# Fitting a nanobody to a DnaA N-terminal domain

A phenylalanine in a surface loop marks this site on a DnaA N-terminal domain-containing protein from Actinomycetota. Neighbouring helices add leucines and tryptophans to make a hydrophobic patch with charged residues around it.

Target sequence: MELQEIRNRWNEVLDAVLEVDRVSWLSFFDARLAEFDGTVLTLDFSDARKLSSSHEFSQVRINQHQILTQAIYKVFNIEVRIAEQ

Starting nanobody: QVQLVESGGGSVQPGGSLRLSCVVSGYTISDAFVGWFRQVPGKGLEWVSGIRVSTTKTYYADSVKGRFTISQDNAKNTVYLQMNSLKPEDTAMYYCAAPIDDPRIGELRAYWGKGTQVTVSS

The structures and binding changes here all come from a prediction model, not from measurement. Numbering is sequential along each chain and follows no antibody scheme.

That phenylalanine, target Phe29, starts out surrounded by the binder's framework residues Phe37 and Trp112 and its CDR3 residues Pro99 and Ala110. Each round mutates the incumbent, meaning the best design so far.

## CDR3 and its neighbours in CDR1 and CDR2

Round 1 makes P103K/G106R in CDR3, and predicted affinity increases. Arg106 keeps glycine's backbone hydrogen bond to target Gln4 and also rests against that residue, while position 103 has no lasting contact before or after. In the framework, Leu45 gains backbone hydrogen bonds to target Ser52, though other contacts go, including the bond from binder Tyr59 to target Glu19. Neither mutation can be credited alone, and both carry forward.

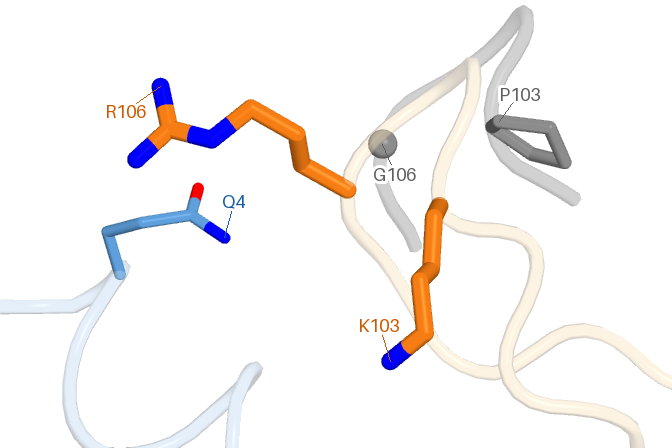
G106R and P103K with target Gln4, showing old side chains in gray, new ones in orange and the target in blue. In every panel, a dashed line is a polar contact in that particular model; the text goes by what most predictions agree on, which may be fewer bonds.

Round 2 tries R109H in CDR3, which is predicted to be strongly deleterious. Arg109 sits close to target Arg32, so a mostly neutral histidine might be expected to relieve repulsion. Instead, the model can no longer place the binder reliably. The contacts do not explain this, and Arg109 stays.

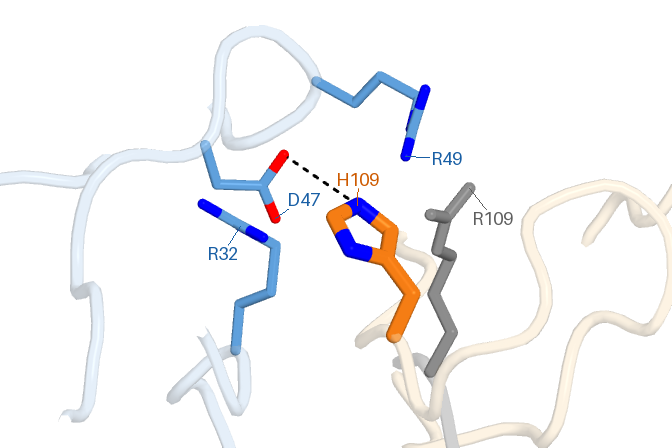
R109H with target Arg32, Asp47 and Arg49.

With R52N/A110Y, round 3 gives a variant much less likely to bind, by the model. In the incumbent, CDR2's Arg52 forms a salt bridge with target Asp15, and Ala110 lies against target Phe29 and Asp30. The variant has no dependable binding geometry. Asparagine lacks the charge and tyrosine may be too large for alanine's space, so either could be responsible.

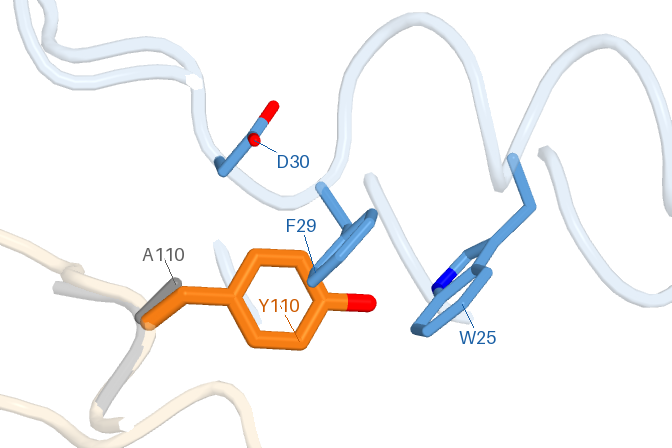
A110Y overlaid on the earlier design's pose, with target Trp25, Phe29 and Asp30.

Round 4 pairs F33Y/R106P, and predicted affinity decreases sharply. CDR1's Phe33 normally touches target Leu18 and Trp25, while Arg106 holds target Gln4. The variant's placement is uncertain, but a hydroxyl may suit that greasy contact poorly, or proline may distort the CDR3 backbone. The incumbent stands.

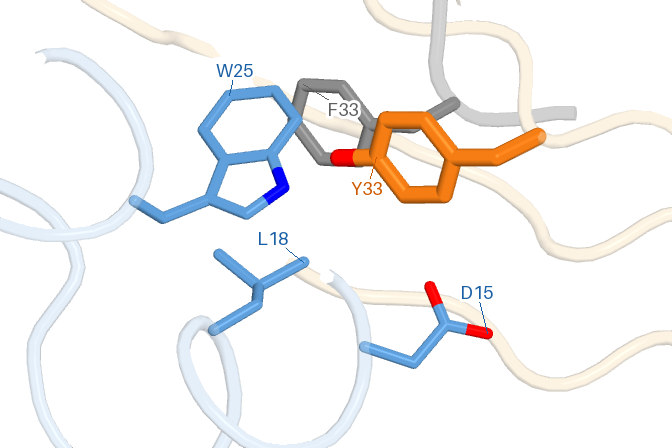
F33Y with target Asp15, Leu18 and Trp25.

## The helix from target Trp10 to Leu18

Round 5 brings L108I in CDR3, predicted to be beneficial. Leucine contacts target Trp10, Asn11 and Leu14, and isoleucine keeps Trp10 and Asn11. Elsewhere, binder Phe37 trades target Leu51 for Trp25, and binder Tyr59 regains its hydrogen bond to target Glu19. Since the side chain is no larger, shape is the likely cause: branching next to the backbone may seat the loop better. Ile108 joins the incumbent.

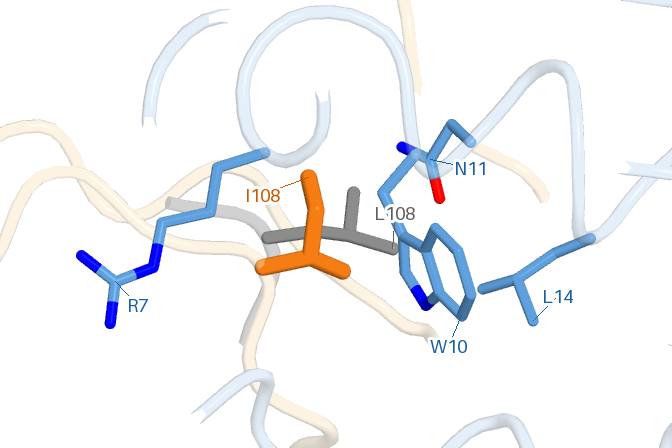
L108I with target Arg7, Trp10, Asn11 and Leu14.

In round 6, Y59I/P99V decreases predicted affinity. In CDR2, Ile59 still meets target Leu18 but cannot hydrogen-bond to Glu19. Val99 retains target Phe29 while giving up proline's contacts with Leu14 and Trp25, and binder Phe37 also loses Trp25. Thinner coverage of the hydrophobic patch is a plausible cause, and both mutations are dropped.

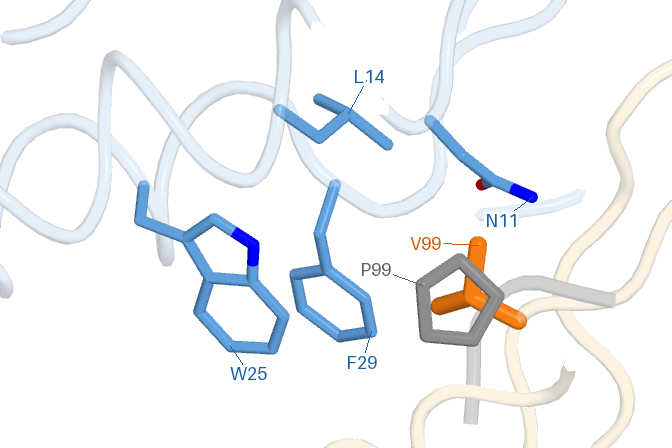
P99V with target Asn11, Leu14, Trp25 and Phe29.

Round 7 tests Y59F/R109K, and the model finds the result more likely to bind. Phe59 only grazes target Leu18 and has no hydroxyl for Glu19, which also loses its salt bridge to binder Lys57. Lys109 puts a positive charge near target Arg32, where the incumbent's arginine has no consistent contact. Binder Leu45 does gain a contact with target Arg49, but these changes hardly account for the improvement. Both mutations are kept.

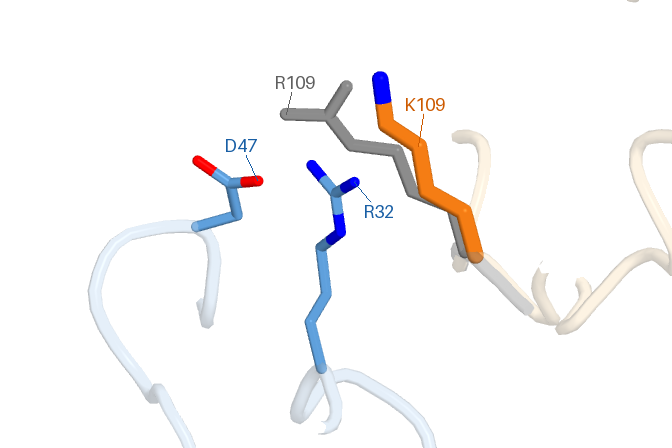
R109K with target Arg32 and Asp47.

Round 8 combines R52K/P99L/I108F, with a large decrease in predicted affinity. The model finds no convincing arrangement for the complex. Lysine keeps the charge but may not reach target Asp15 as arginine does. Leu99 adds bulk where proline fits against target Leu14, Trp25 and Phe29, and Phe108 does the same beside target Trp10 and Asn11. The effects cannot be separated, and all are discarded.

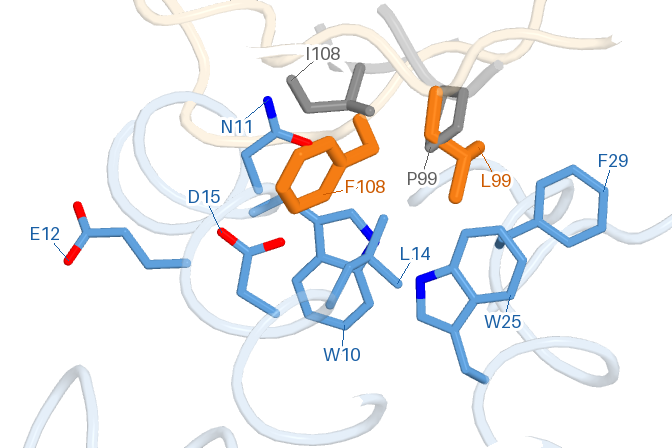
I108F and P99L overlaid on the earlier design's pose, with target residues including Trp10, Asn11, Leu14, Trp25 and Phe29.

## Target Asp15, Arg7 and Arg32 and the surface between them

F33Y/E107V, in round 9, is predicted to be highly deleterious. CDR3's Glu107 forms salt bridges with target Arg7 and Arg32, which valine cannot do, and the variant has no trustworthy pose. Tyr33 again brings a hydroxyl to the position facing target Leu18 and Trp25. That makes it suspect, although the lost charge could be enough.

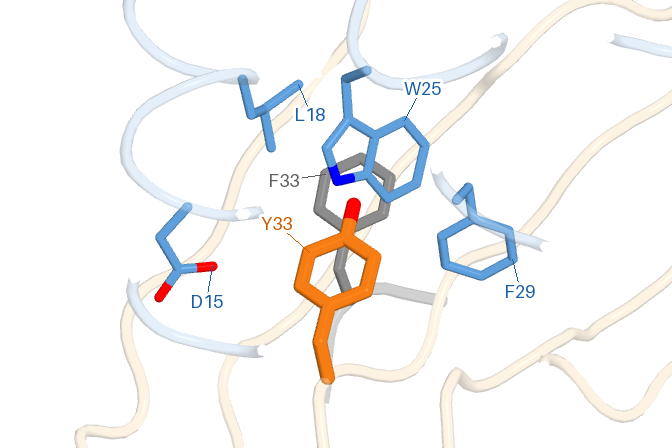
F33Y with target Asp15, Leu18, Trp25 and Phe29.

Round 10 makes R52G/I108G, and the model rates binding far less likely. Glycine removes both the side chain that pairs with target Asp15 and the one that sits against Trp10 and Asn11. It may also loosen both loops. No clear binding mode emerges, and the incumbent is unchanged.

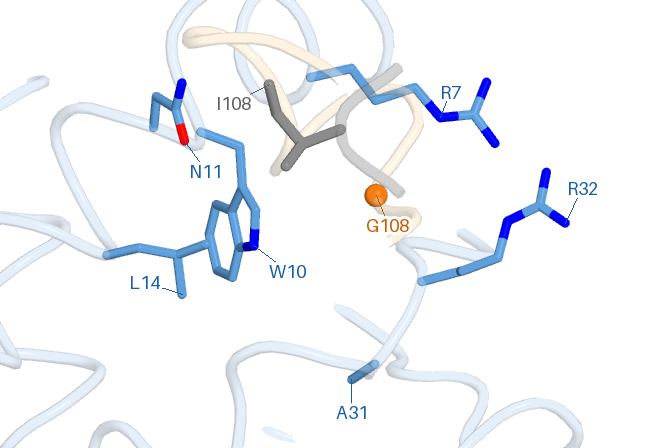
I108G overlaid on the earlier design's pose, with target residues including Arg7, Trp10, Asn11 and Leu14.

For round 11 the mutations are P99H/E107M, and predicted affinity decreases steeply. Histidine puts a larger, polar ring where proline meets target Leu14, Trp25 and Phe29. Methionine has roughly glutamate's reach but no charge for target Arg7 and Arg32. Either mismatch could explain why the model cannot settle on a complex, and neither mutation is kept.

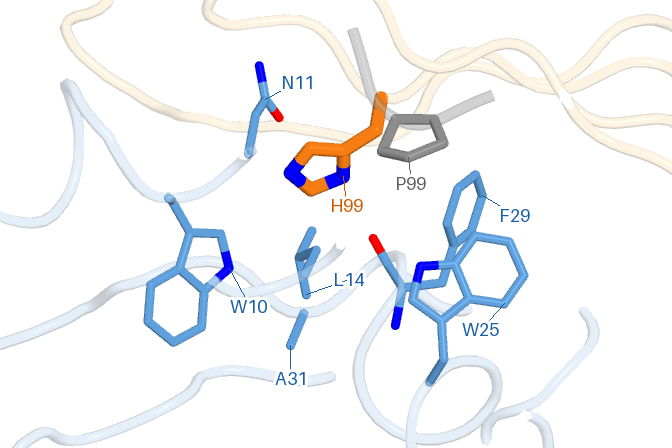
P99H with target residues including Asn11, Leu14, Trp25 and Phe29.

Round 12 applies F59Y/E107D/I108V, together predicted to be beneficial. Though shorter, Asp107 still bridges target Arg7 and Arg32, and Val108 still touches target Trp10 and Asn11. Tyr59 restores fuller contact with target Leu18. Binder Lys57 recovers its salt bridge to target Glu19, and binder Pro99 gains a backbone hydrogen bond to target Asn11. Smaller side chains may let CDR3 settle closer, but no single mutation is isolated. This becomes the incumbent.

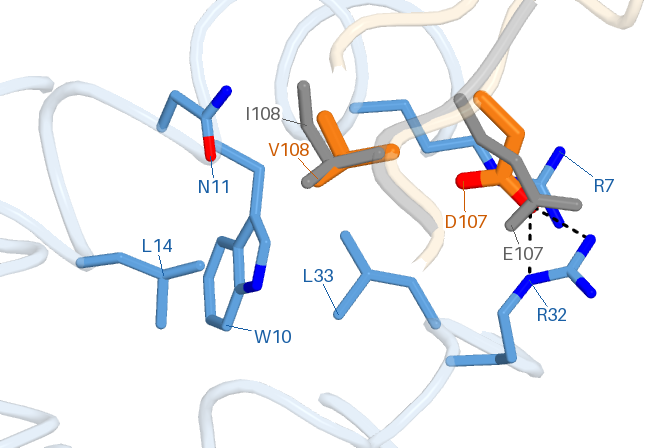
I108V and E107D with target residues including Arg7, Trp10, Asn11 and Arg32.

D107Y alone makes up round 13, and the variant is much less likely to bind, by the model. Tyrosine lies against target Arg7 and Arg32, but the salt bridges disappear, as does binder Lys109's packing against Arg32. This is the cleanest sign that these arginines need an opposite charge and that touching them is insufficient. Asp107 stays.

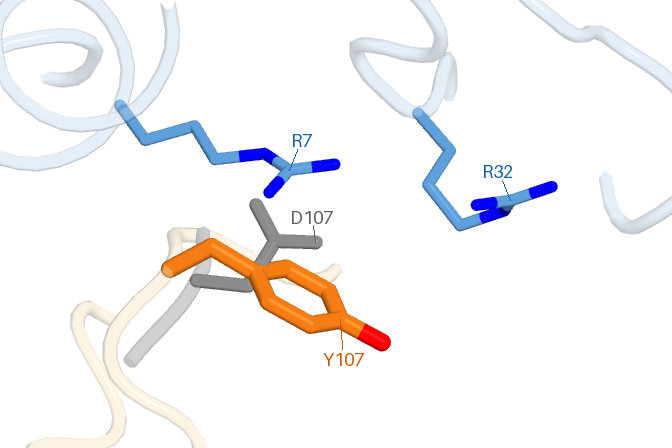
D107Y with target Arg7 and Arg32.

## The CDR2 and CDR3 edges

Round 14 introduces Y59F/I105V, and predicted affinity decreases greatly. Phe59 still contacts target Leu18, while Val105 loses isoleucine's faint touch on target Arg32. CDR3 also rearranges: Arg106's backbone bond moves from target Gln4 to Arg7, Lys103 bonds to target Asn8, and Pro99 leaves target Trp25. Because Phe59 is part of the gain in round 7, a loop shift from I105V is the likelier cause, though unproven. Both are dropped.

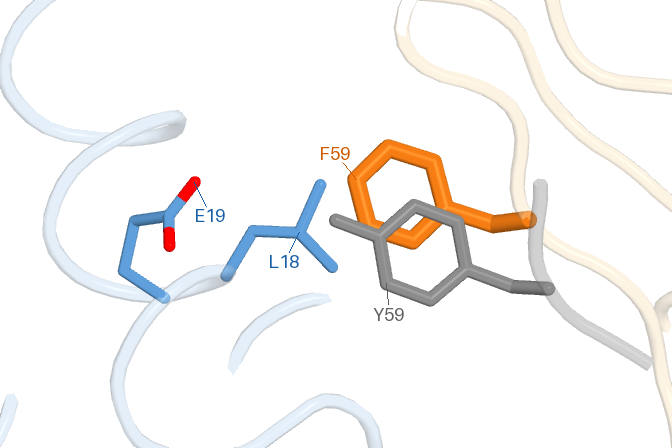
Y59F with target Leu18 and Glu19.

In round 15, Y59L/D107E increases predicted affinity. Leu59 takes over tyrosine's contact with target Leu18, and Glu107 keeps the salt bridges to target Arg7 and Arg32. The partners are the same, so the contacts do not explain the gain, although they suggest position 59 can do without a ring. Both mutations carry forward.

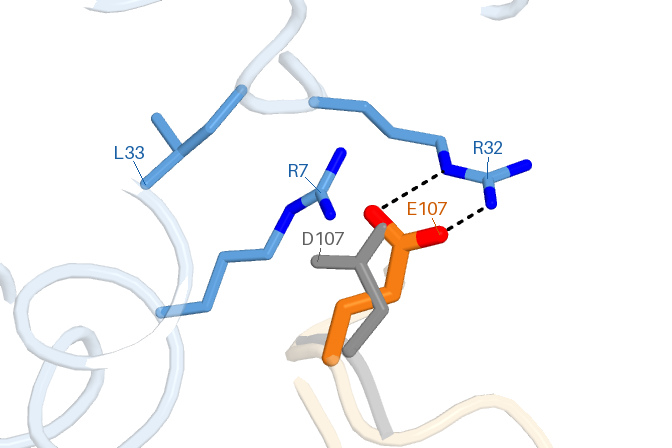
D107E with target Arg7, Arg32 and Leu33.

Round 16 tests R52I, which is predicted to be severely deleterious. Isoleucine exchanges the salt bridge with target Asp15 for a hydrophobic contact with Leu18, and binder Lys109 no longer leans on target Arg32. The new packing appears to be a poor substitute for the charge pair, so Arg52 remains.

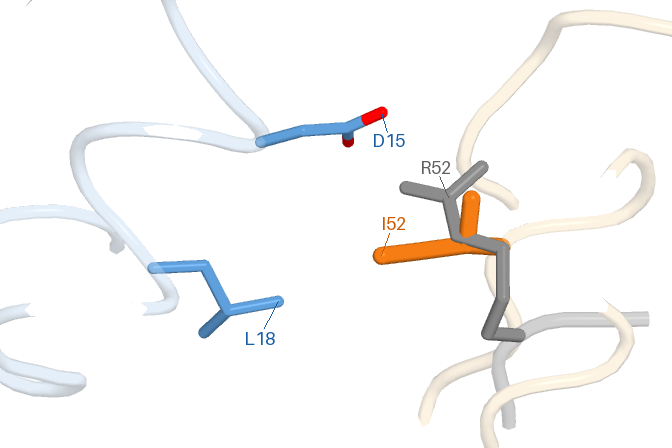
R52I with target Asp15 and Leu18.

Round 17 makes R106H/V108A, leaving the binder less likely to bind, by the model. His106 makes its backbone hydrogen bond to target Arg7 instead of Gln4. Ala108 leaves target Trp10 and Asn11 for Arg7 and a backbone bond with Leu33. Despite some new contacts elsewhere, binder Pro99 loses target Asn11 and Trp25, and binder Phe33 loses target Leu18. Alanine may be too small to hold the loop in register, though histidine could contribute. The incumbent stands.

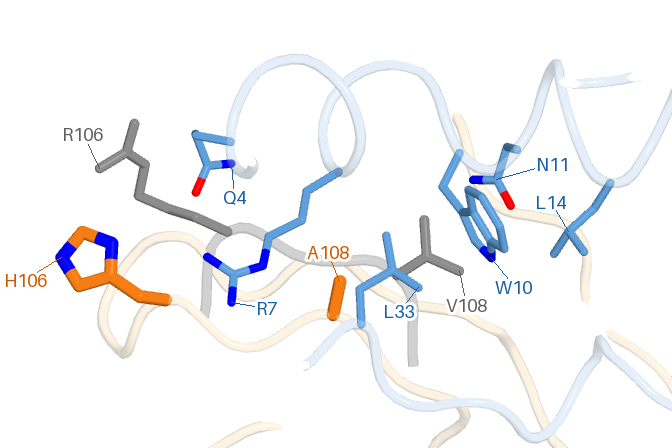
V108A and R106H with target Gln4, Arg7, Trp10, Asn11, Leu14 and Leu33.

## The whole interface

The best design is the one from round 15, which carries Y59L/P103K/G106R/L108V/R109K relative to the start. Its predicted affinity is far higher than the starting nanobody's, and its interface is modelled with confidence.

Final sequence: QVQLVESGGGSVQPGGSLRLSCVVSGYTISDAFVGWFRQVPGKGLEWVSGIRVSTTKTLYADSVKGRFTISQDNAKNTVYLQMNSLKPEDTAMYYCAAPIDDKRIREVKAYWGKGTQVTVSS

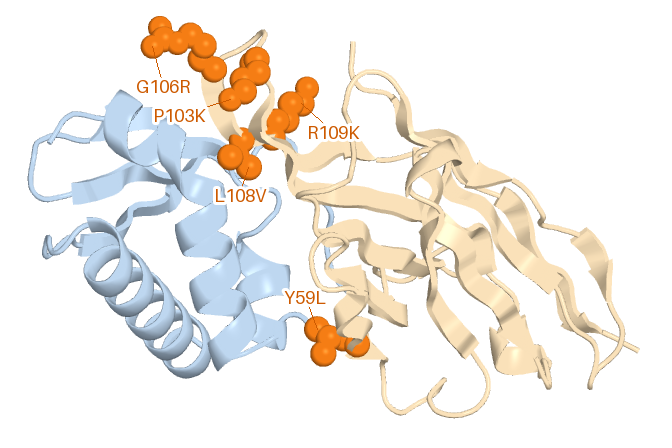
The final complex, with the target pale blue, the binder pale orange and side chains that differ from the start as orange spheres.

The predictions favor a hydrophobic centre flanked by matched charges. The clearest preferences are binder Arg52 opposite target Asp15 and an acid at 107, either Glu or Asp, opposite target Arg7 and Arg32.

In the centre, they favor compact, branched Ile or Val at 108 against target Trp10 and Asn11. They also favor keeping binder Phe33, Pro99 and Ala110, although these are only ever mutated alongside other positions. Framework Phe37 and Trp112 cover target Phe29, Trp47 meets target Arg22 and Leu26, and Leu45 pairs with the backbone of target Lys50 and Ser52, all untested by mutation.

At the edges, the preferred design has Leu59 on target Leu18, Arg106 on target Gln4 and, despite the like charge, Lys109 beside target Arg32. The predictions argue against uncharged residues at 52 or 107 and histidine at 109. More tentatively, they disfavor extra bulk at 99 or 110, very small or aromatic residues at 108, and shortening Ile105.